Nanobody substitutions against a probable nicotinate-nucleotide adenylyltransferase

The target is the probable nicotinate-nucleotide adenylyltransferase of Ferroacidibacillus organovorans.

Target sequence: MSIARLGIFGGTFDPPHIGHLLMAEVARETLMLDRVLFIPAAIPPHKAEIAITSGEERAEMVARAIAPYPAFSLSRCELARDGVSYTIDTLREVREQKEYGGARLYLLLGADMLAQFAAWKEAAAIARDATLLAAPREGFELTRLIARVREQIPNADIAPLPMPPLDVSATWLRSRIKEGRRVEWLLPASVLEYVGERGLYR

Starting nanobody, numbered sequentially rather than by an antibody scheme: QVQLQESGGGLVQAGGSLRLSCAASGYISRLDTMGWYRQAPGKEREFVAAITYVGSATYADSVKGRFTISRDNAKNTVYLQMNSLKPEDTAVYYCAAFHEDNPELDYWGQGTQVTVSS

Predicted starting complex, target first:
Amino acid sequence: MSIARLGIFGGTFDPPHIGHLLMAEVARETLMLDRVLFIPAAIPPHKAEIAITSGEERAEMVARAIAPYPAFSLSRCELARDGVSYTIDTLREVREQKEYGGARLYLLLGADMLAQFAAWKEAAAIARDATLLAAPREGFELTRLIARVREQIPNADIAPLPMPPLDVSATWLRSRIKEGRRVEWLLPASVLEYVGERGLYR
Amino acid sequence: QVQLQESGGGLVQAGGSLRLSCAASGYISRLDTMGWYRQAPGKEREFVAAITYVGSATYADSVKGRFTISRDNAKNTVYLQMNSLKPEDTAVYYCAAFHEDNPELDYWGQGTQVTVSS
Repeated sequence: MSIARLGIFGGTFDPPHIGHLLMAEVARETLMLDRVLFIPAAIPPHKAEIAITSGEERAEMVARAIAPYPAFSLSRCELARDGVSYTIDTLREVREQKEYGGARLYLLLGADMLAQFAAWKEAAAIARDATLLAAPREGFELTRLIARVREQIPNADIAPLPMPPLDVSATWLRSRIKEGRRVEWLLPASVLEYVGERGLYR
Repeated sequence: QVQLQESGGGLVQAGGSLRLSCAASGYISRLDTMGWYRQAPGKEREFVAAITYVGSATYADSVKGRFTISRDNAKNTVYLQMNSLKPEDTAVYYCAAFHEDNPELDYWGQGTQVTVSS
């Protein structure tokens, strides 16, 4: 029952959508991950006035989105943390859990996030503790981007995910829902049902 | 890769008006909420107003009724109409934009000075 290869997938997931699920599955199959942890982000206190959807609502949507997939699991660890929640803190907390303490960690992020990775809190420590898995994004040339990040953080282990860029974004999806447009192809039906029940994004 | 450029600051007499603009460029498709924060000398940066991509606006209590935020998504620009200005509104005003999926990715402009004389 040991977890040897663990994916870490942080995000706001507001809502979770097919882009998130595809990225997680491509990572799982390519790196033979035993599990991918979906970790809904906490909203920092200084952004409380602009929060769209509560952490609990986002976590419930993730739970519904990943329910069909035994390799995907929800972790509320960032939602339970007070103050600003940084990725380095999440990795350390995961390391302290008995199930994951010996696992090799793989951090999933989009190329747009990777482009700013050197500015993350303790980025070098993150890169020592985890392999970075980069999903392509329109407008980013991954080979050049990876080389640039390695210049900034020598010895960072970074691999591209073998998938096309998928231009579904949560912002675009929320705007379609606000406008009463159809979105059934873009997120799981169970998530869309929850969105309707809660009146989200109206 | 996201750049925010503020404009419209300046000196104005109490009771006057200014309109701030902030144009976003670069990789902006993953941004949603944009807004304004301000910082007076010796004070912490404070929230002023924000607006989501779909137009839902939120204001700090100190500016409600006097300031109006709006956005033009075709130009990727947000505006802050500031009316009935008071000396306590004097500050550097910073445009901010927030990544839809990563709360560690806040983007900030360089700031524009607003000075309200008595």

All structures and binding effects described here are inferred by computation, not observed in experiments.

Round 1. When it comes to S56W and E100D, predicted binding stays about where it was, and the starting design remains the baseline. In CDR2, Trp56 reaches target Arg202, where serine had no steady contact. In CDR3, the shorter Asp100 keeps hydrogen bonds to target Ala170 and Thr171 but loses the backbone bond to Thr12. The gain and loss may offset each other, or both may be minor.

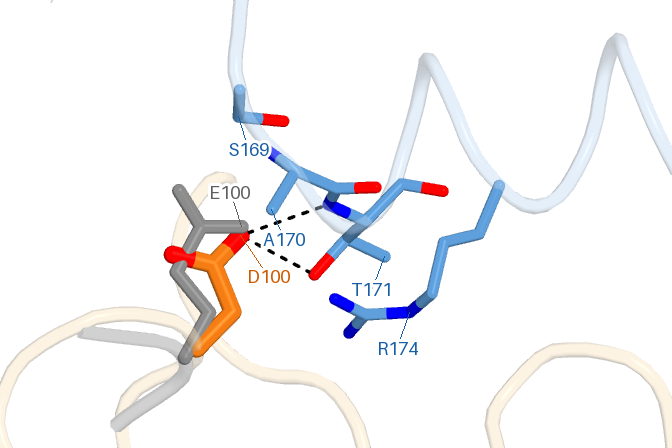
E100D near target Ser169, Ala170, Thr171 and Arg174, with the old side chain gray, the new one orange and target residues blue. Only one of the repeated predictions is pictured each time, with dashes for its possible hydrogen bonds; the text follows the consensus of the predictions, so the two can differ.

Round 2. Should the binder carry N102L and D106K, both in CDR3, its affinity is expected to hold roughly steady, so neither is kept. Leu102 retains the contact with target Met113 and adds Trp120, a suitable partner for a hydrophobic side chain. Reversing the charge at 106 removes a salt bridge to target Lys47, leaving only a glancing contact with Glu49. The added packing may compensate for the lost bridge.

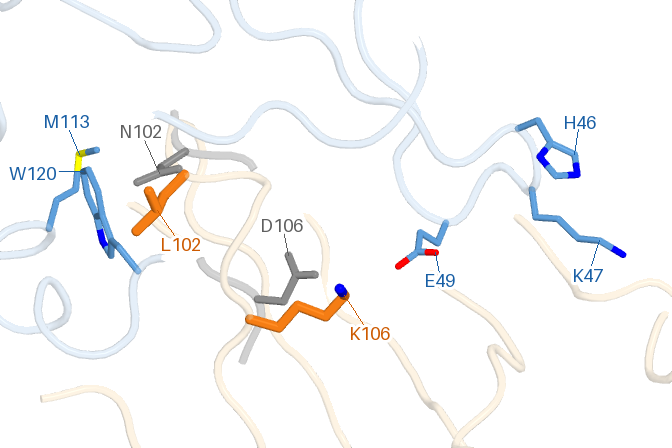
N102L and D106K with target His46, Lys47, Glu49, Met113 and Trp120.

Round 3. The model indicates that T33V and H99Y weaken the interface, and the baseline stands. Val33 in CDR1 rests against target Ile50, as threonine did. Tyr99 in CDR3 preserves the hydrogen bond to target Asp112 and adds contact with Met113. These contacts do not explain the decline, which may instead reflect binder Asp101 losing bonds to the backbone of target Thr12 and Phe13.

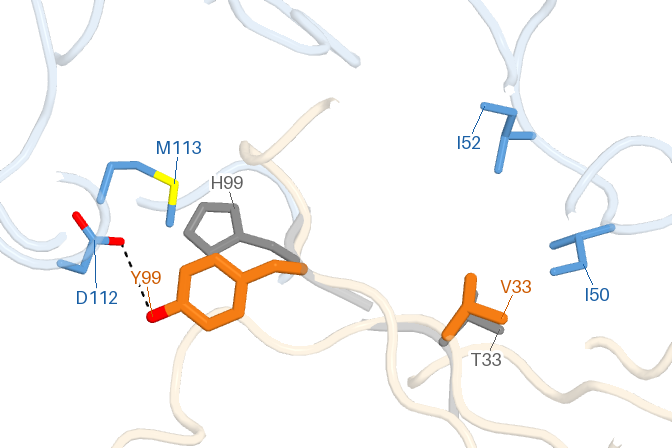
H99Y and T33V with target Ile50, Ile52, Asp112 and Met113.

Round 4. With T33Y and T58Y in place, the target is predicted to be engaged better, and this design becomes the baseline. Tyr33 keeps the contact with target Ile50 and adds a hydrogen bond to Arg174, a reach that threonine and valine lack. In CDR2, position 58 moves from target Glu49 to Ile50, placing another ring against that hydrophobic side chain. The pose also shifts, bringing binder Tyr37 against target His46 and letting binder Tyr53 bond to target Ser169. The gain cannot be assigned to either substitution alone.

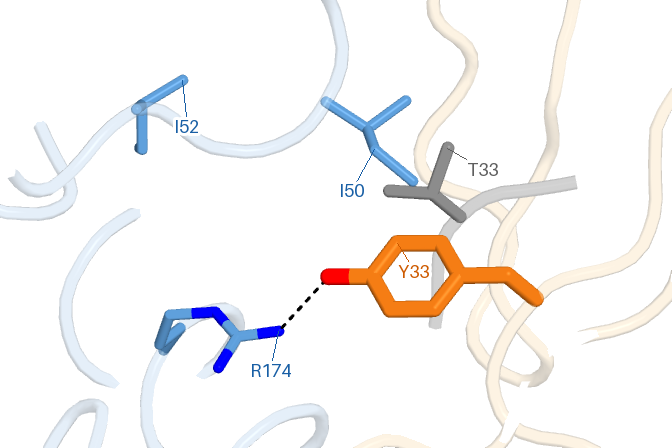
T33Y with target Ile50, Ile52 and Arg174.

Round 5. For S29N and F98P, predicted binding gets much worse, and both are discarded. In CDR1, position 29 trades contact with target Phe140 for a backbone hydrogen bond to Ser169. In CDR3, Phe98 lay against target His46, Lys47 and Ile50, whereas Pro98 only grazes Lys47. The pose shifts, and the bond from binder Tyr33 to target Arg174 disappears. Removing the ring and constraining the backbone with proline are both plausible causes.

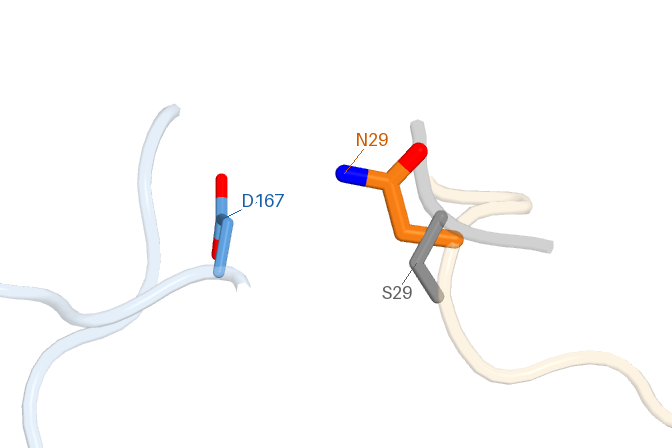
S29N near target Asp167, with the old binder laid onto the new pose.

Round 6. Should the binder carry L31F and P103K, its affinity is expected to rise, and both enter the baseline. Position 31 in CDR1 has no steady target contact before or after. In CDR3, Pro103 touched target Ala41, while Lys103 extends along Tyr86 and Thr87 and forms a salt bridge with Glu78. Binder Asp101 also gains hydrogen bonds to target Thr12. The new charge pair is the likelier source of the improvement, although it is not tested alone.

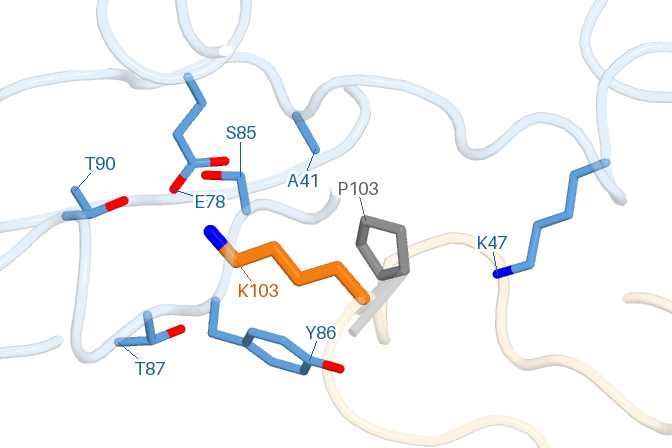
P103K with target Ala41, Glu78, Ser85, Tyr86 and Thr87.

Round 7. According to the model, R30K and F98Y weaken the interface, so the baseline is unchanged. Arg30 in CDR1 formed a salt bridge with target Asp167, but Lys30 makes no steady contact despite having the same charge. Tyr98 keeps target Lys47 and Ile50 and loses His46. Binder Tyr53 also loses its hold on target Ser169 and Thr171. Both substitutions are conservative, which suggests that exact side-chain shape matters at one or both sites.

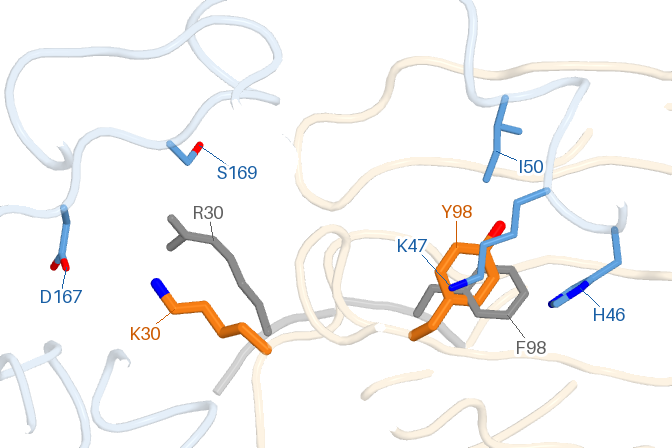
F98Y and R30K with target His46, Lys47, Ile50, Asp167 and Ser169.

Round 8. With Y53I and E100R in place, predicted engagement is far worse than for the baseline, and neither is retained. Tyr53 in CDR2 bonded to target Ser169 and lay against Thr171; isoleucine has no hydroxyl and only brushes Thr171. Binder Glu100 sat near target Asp14 while bonding to Thr171 and forming a salt bridge with Arg174. Arg100 pairs with Asp14 instead, but loses the Thr171 bond and brings positive charge close to Arg174. Of these two charged neighbours, Arg174 may be the more useful one to complement.

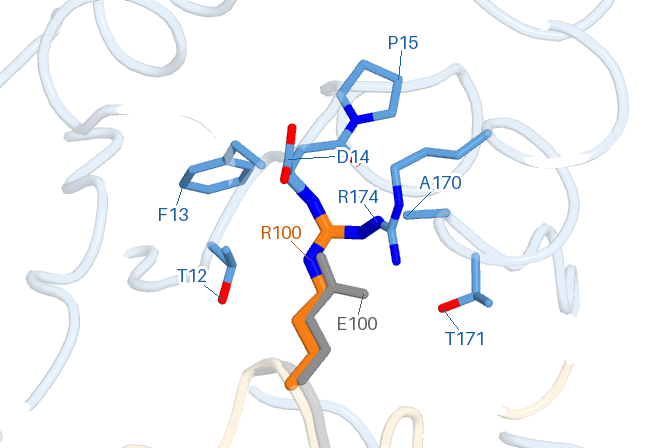
E100R with target Thr12, Asp14, Ala170, Thr171 and Arg174.

Round 9. As for Y27F and S29M, both in CDR1, predicted binding is about the same, and the baseline stays. Phe27 lies against target Gln116 as tyrosine did, so the hydroxyl appears dispensable in this arrangement. Met29 contacts target Asp112 in place of Phe140, an exchange with no evident benefit.

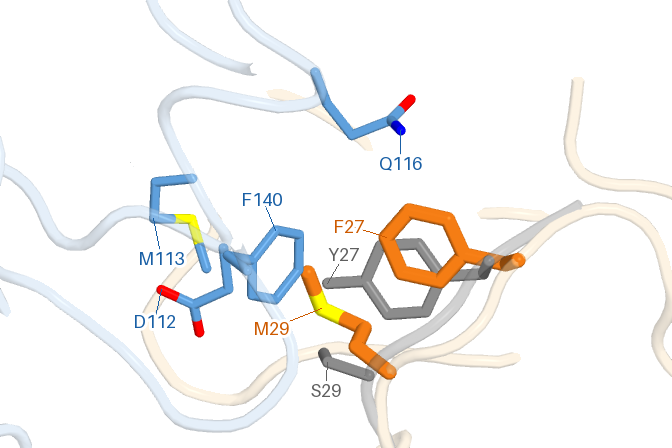
Y27F and S29M with target Asp112, Met113, Gln116 and Phe140.

Round 10. Should the binder carry H99Y and E104D, its modelled affinity rises, and this pair joins the baseline. Tyr99 gives up the contact histidine made with target Met113 and only skims Lys47 and Asp112. Asp104 in CDR3 keeps the hydrogen bonds to the side chain and backbone of target Thr87, keeps contact with Trp120, and now also sits snugly against Thr87. Binder Lys103 gains a bond to target Thr87, and binder Asp101 reaches target Gly11. The shorter acid may seat the loop more closely. H99Y also appeared in the weaker design of round 3, so its contribution is uncertain.

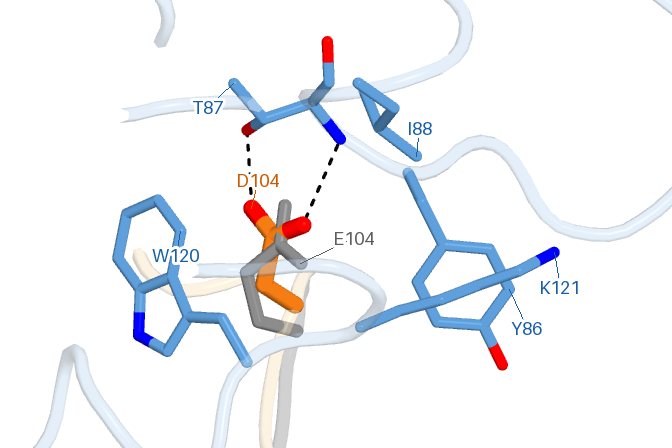
E104D with target Tyr86, Thr87, Ile88, Trp120 and Lys121.

Round 11. The model suggests that Y27R and D32S, both in CDR1, greatly weaken the interface, and they are dropped. In the present baseline, Tyr27 lies against target Ala115, Phe140 and Arg148, and its backbone bonds to Gln116. Arg27 has only slight contact with Gly139, perhaps because a flexible cation is a poor replacement for a ring beside Arg148. Ser32 loses the hydrogen bond that aspartate made to target Thr171. Either loss could account for the decline.

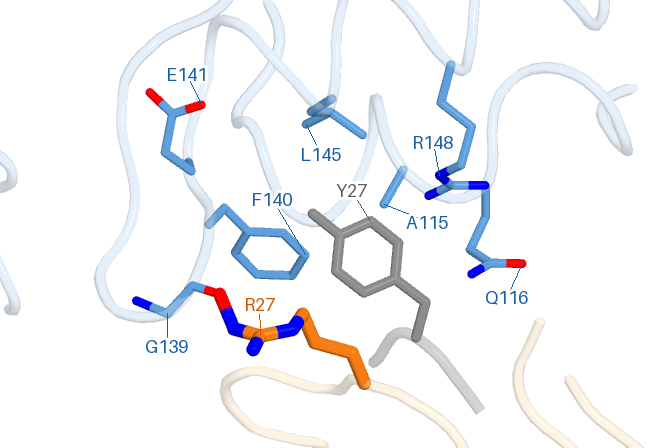
Y27R with target Ala115, Gln116, Gly139, Phe140 and Arg148.

Round 12. With Y58N and Y107F in place, the target is predicted to be engaged about as well as by the baseline, which is retained. Asn58 leaves target Ile50 and only grazes Glu49, while Phe107 in CDR3 preserves the contact with target Gln116. Neither the ring at 58 nor the hydroxyl at 107 seems essential. This hints that Tyr33 mattered more than Tyr58 in round 4.

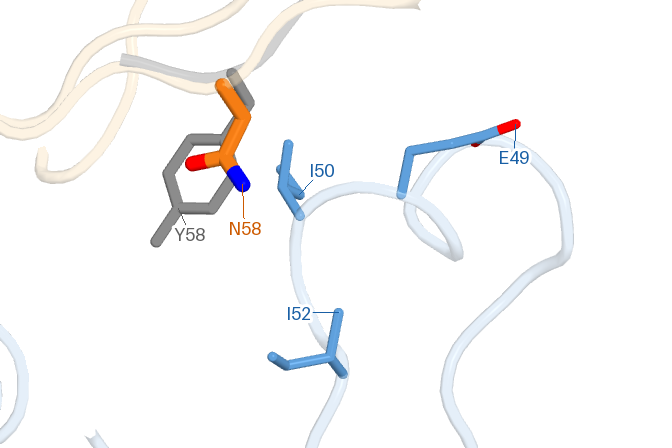
Y58N with target Glu49, Ile50 and Ile52.

Round 13. Turning to S29M and Y53R, predicted binding gets worse, and neither is carried forward. Met29 keeps target Phe140 and adds Asp112. Arg53 loses the hydrogen bond to target Ser169 and makes only marginal contact with Thr171, while binder Val54 comes away from target Ser175. Since S29M was tolerated in round 9, albeit on a different baseline, the loss of Tyr53 is the more likely cause.

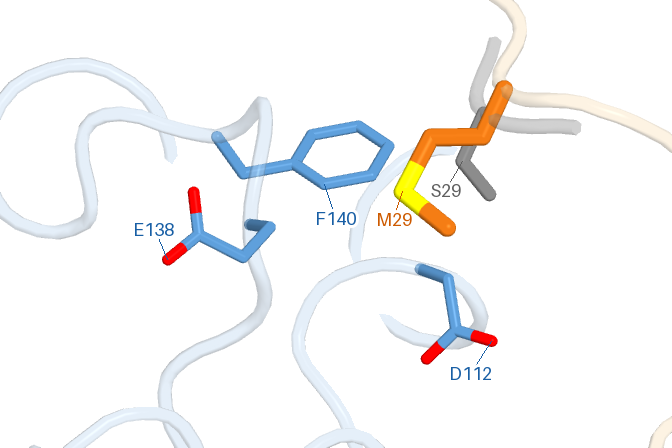
S29M with target Asp112, Glu138 and Phe140.

Round 14. Should the binder carry Y58I and E100L, its affinity is expected to fall sharply, so the baseline stands. Ile58 maintains the contact with target Ile50. Leu100 still touches target Thr12 but loses the backbone bond to it, the hydrogen bond to Thr171 and the salt bridge with Arg174. Position 58 tolerated a more drastic change in round 12, which points to the missing carboxylate at 100. That reading also fits the tolerance of aspartate and the poor showing of arginine there.

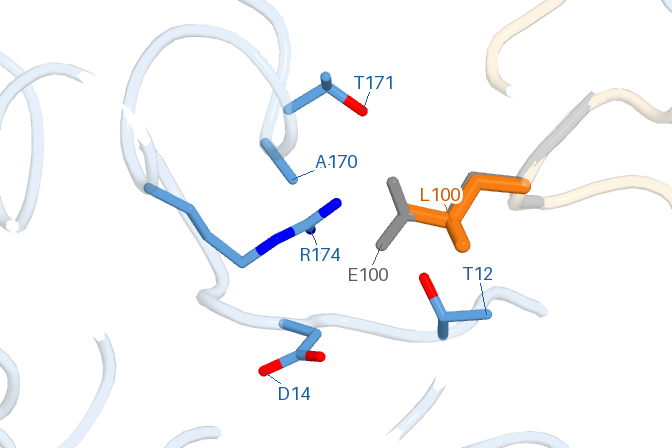
E100L with target Thr12, Asp14, Ala170, Thr171 and Arg174.

Round 15. In the model, Y27F and D104G weaken the interface, and both are set aside. Phe27 has no steady target contact here, although binder Ile28 takes over target Ala115 and Phe140. Gly104 loses the hydrogen bonds to target Thr87 and the contact with Trp120, and only brushes Val84 and Tyr86. Removing the acid is a likely cause, but Y27F may contribute, as it costs contacts here that it did not in round 9.

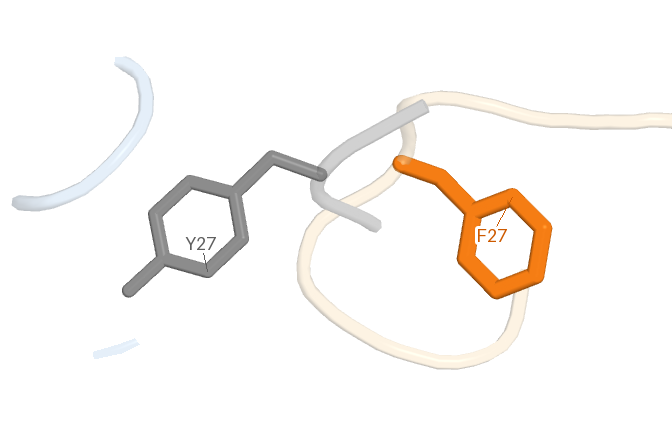
Y27F with the old binder laid onto the new pose and no target residue close enough to be drawn.

Round 16. With T52S and F98L in place, predicted engagement is far worse, and the baseline is kept. In CDR2, Ser52 lacks the methyl group of threonine and loses most of its contact with target Thr171. Leu98 retains target Lys47 but not His46 or Ile50. Binder Tyr27 also loses its contact with target Ala115 and its bond to Gln116. Every replacement of Phe98 reduces contact with this patch, consistent with a need for the plain aromatic ring, although each came with another substitution.

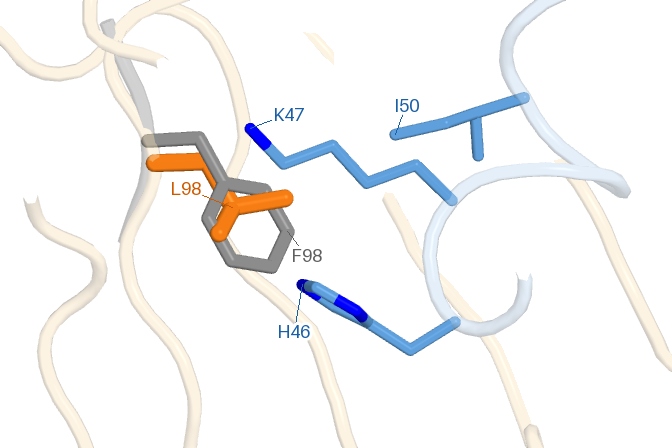
F98L with target His46, Lys47 and Ile50.

The best design overall is that of round 10, which carries L31F, T33Y, T58Y, H99Y, P103K and E104D. It is predicted to bind far better than the starting nanobody, and its interface is modelled with confidence.

Final sequence: QVQLQESGGGLVQAGGSLRLSCAASGYISRFDYMGWYRQAPGKEREFVAAITYVGSAYYADSVKGRFTISRDNAKNTVYLQMNSLKPEDTAVYYCAAFYEDNKDLDYWGQGTQVTVSS

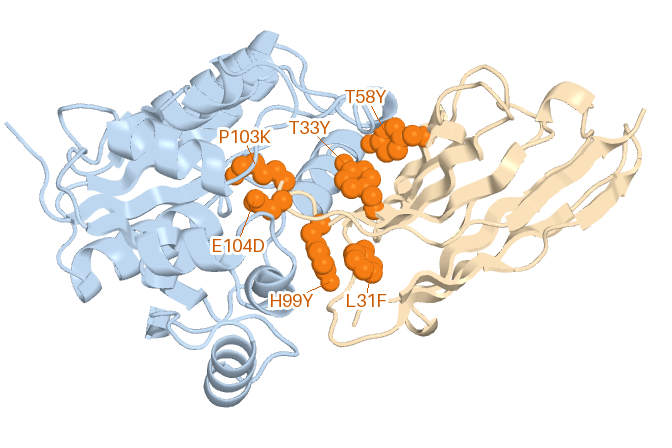
The whole final complex, with the target pale blue, the binder pale orange and side chains that differ from the start as orange spheres.

The predictions favor a binder whose CDR3 meets the target's polar groups with matching charges. This means an acid at 100 facing target Thr171 and Arg174, aspartate at 101 bonding to target Thr12, lysine at 103 pairing with target Glu78, and an acid at 104, preferably aspartate, bonding to target Thr87.

Around this core, they favor aromatic side chains: Phe98 against target His46, Lys47 and Ile50; Tyr33 spanning target Ile50 and Arg174; Tyr53 at target Ser169 and Thr171; and Tyr27 beside target Ala115 and Phe140. Binder Asp32 and Thr52, which both contact target Thr171, also appear worth keeping. Binder positions 56, 58, 102, 106 and 107 seem more permissive.

The predictions disfavor a basic or hydrophobic residue at binder position 100, glycine at 104, arginine at 27, and the replacements tried for Tyr53 and Phe98. Because all substitutions were made in pairs, these preferences for individual positions remain inferences.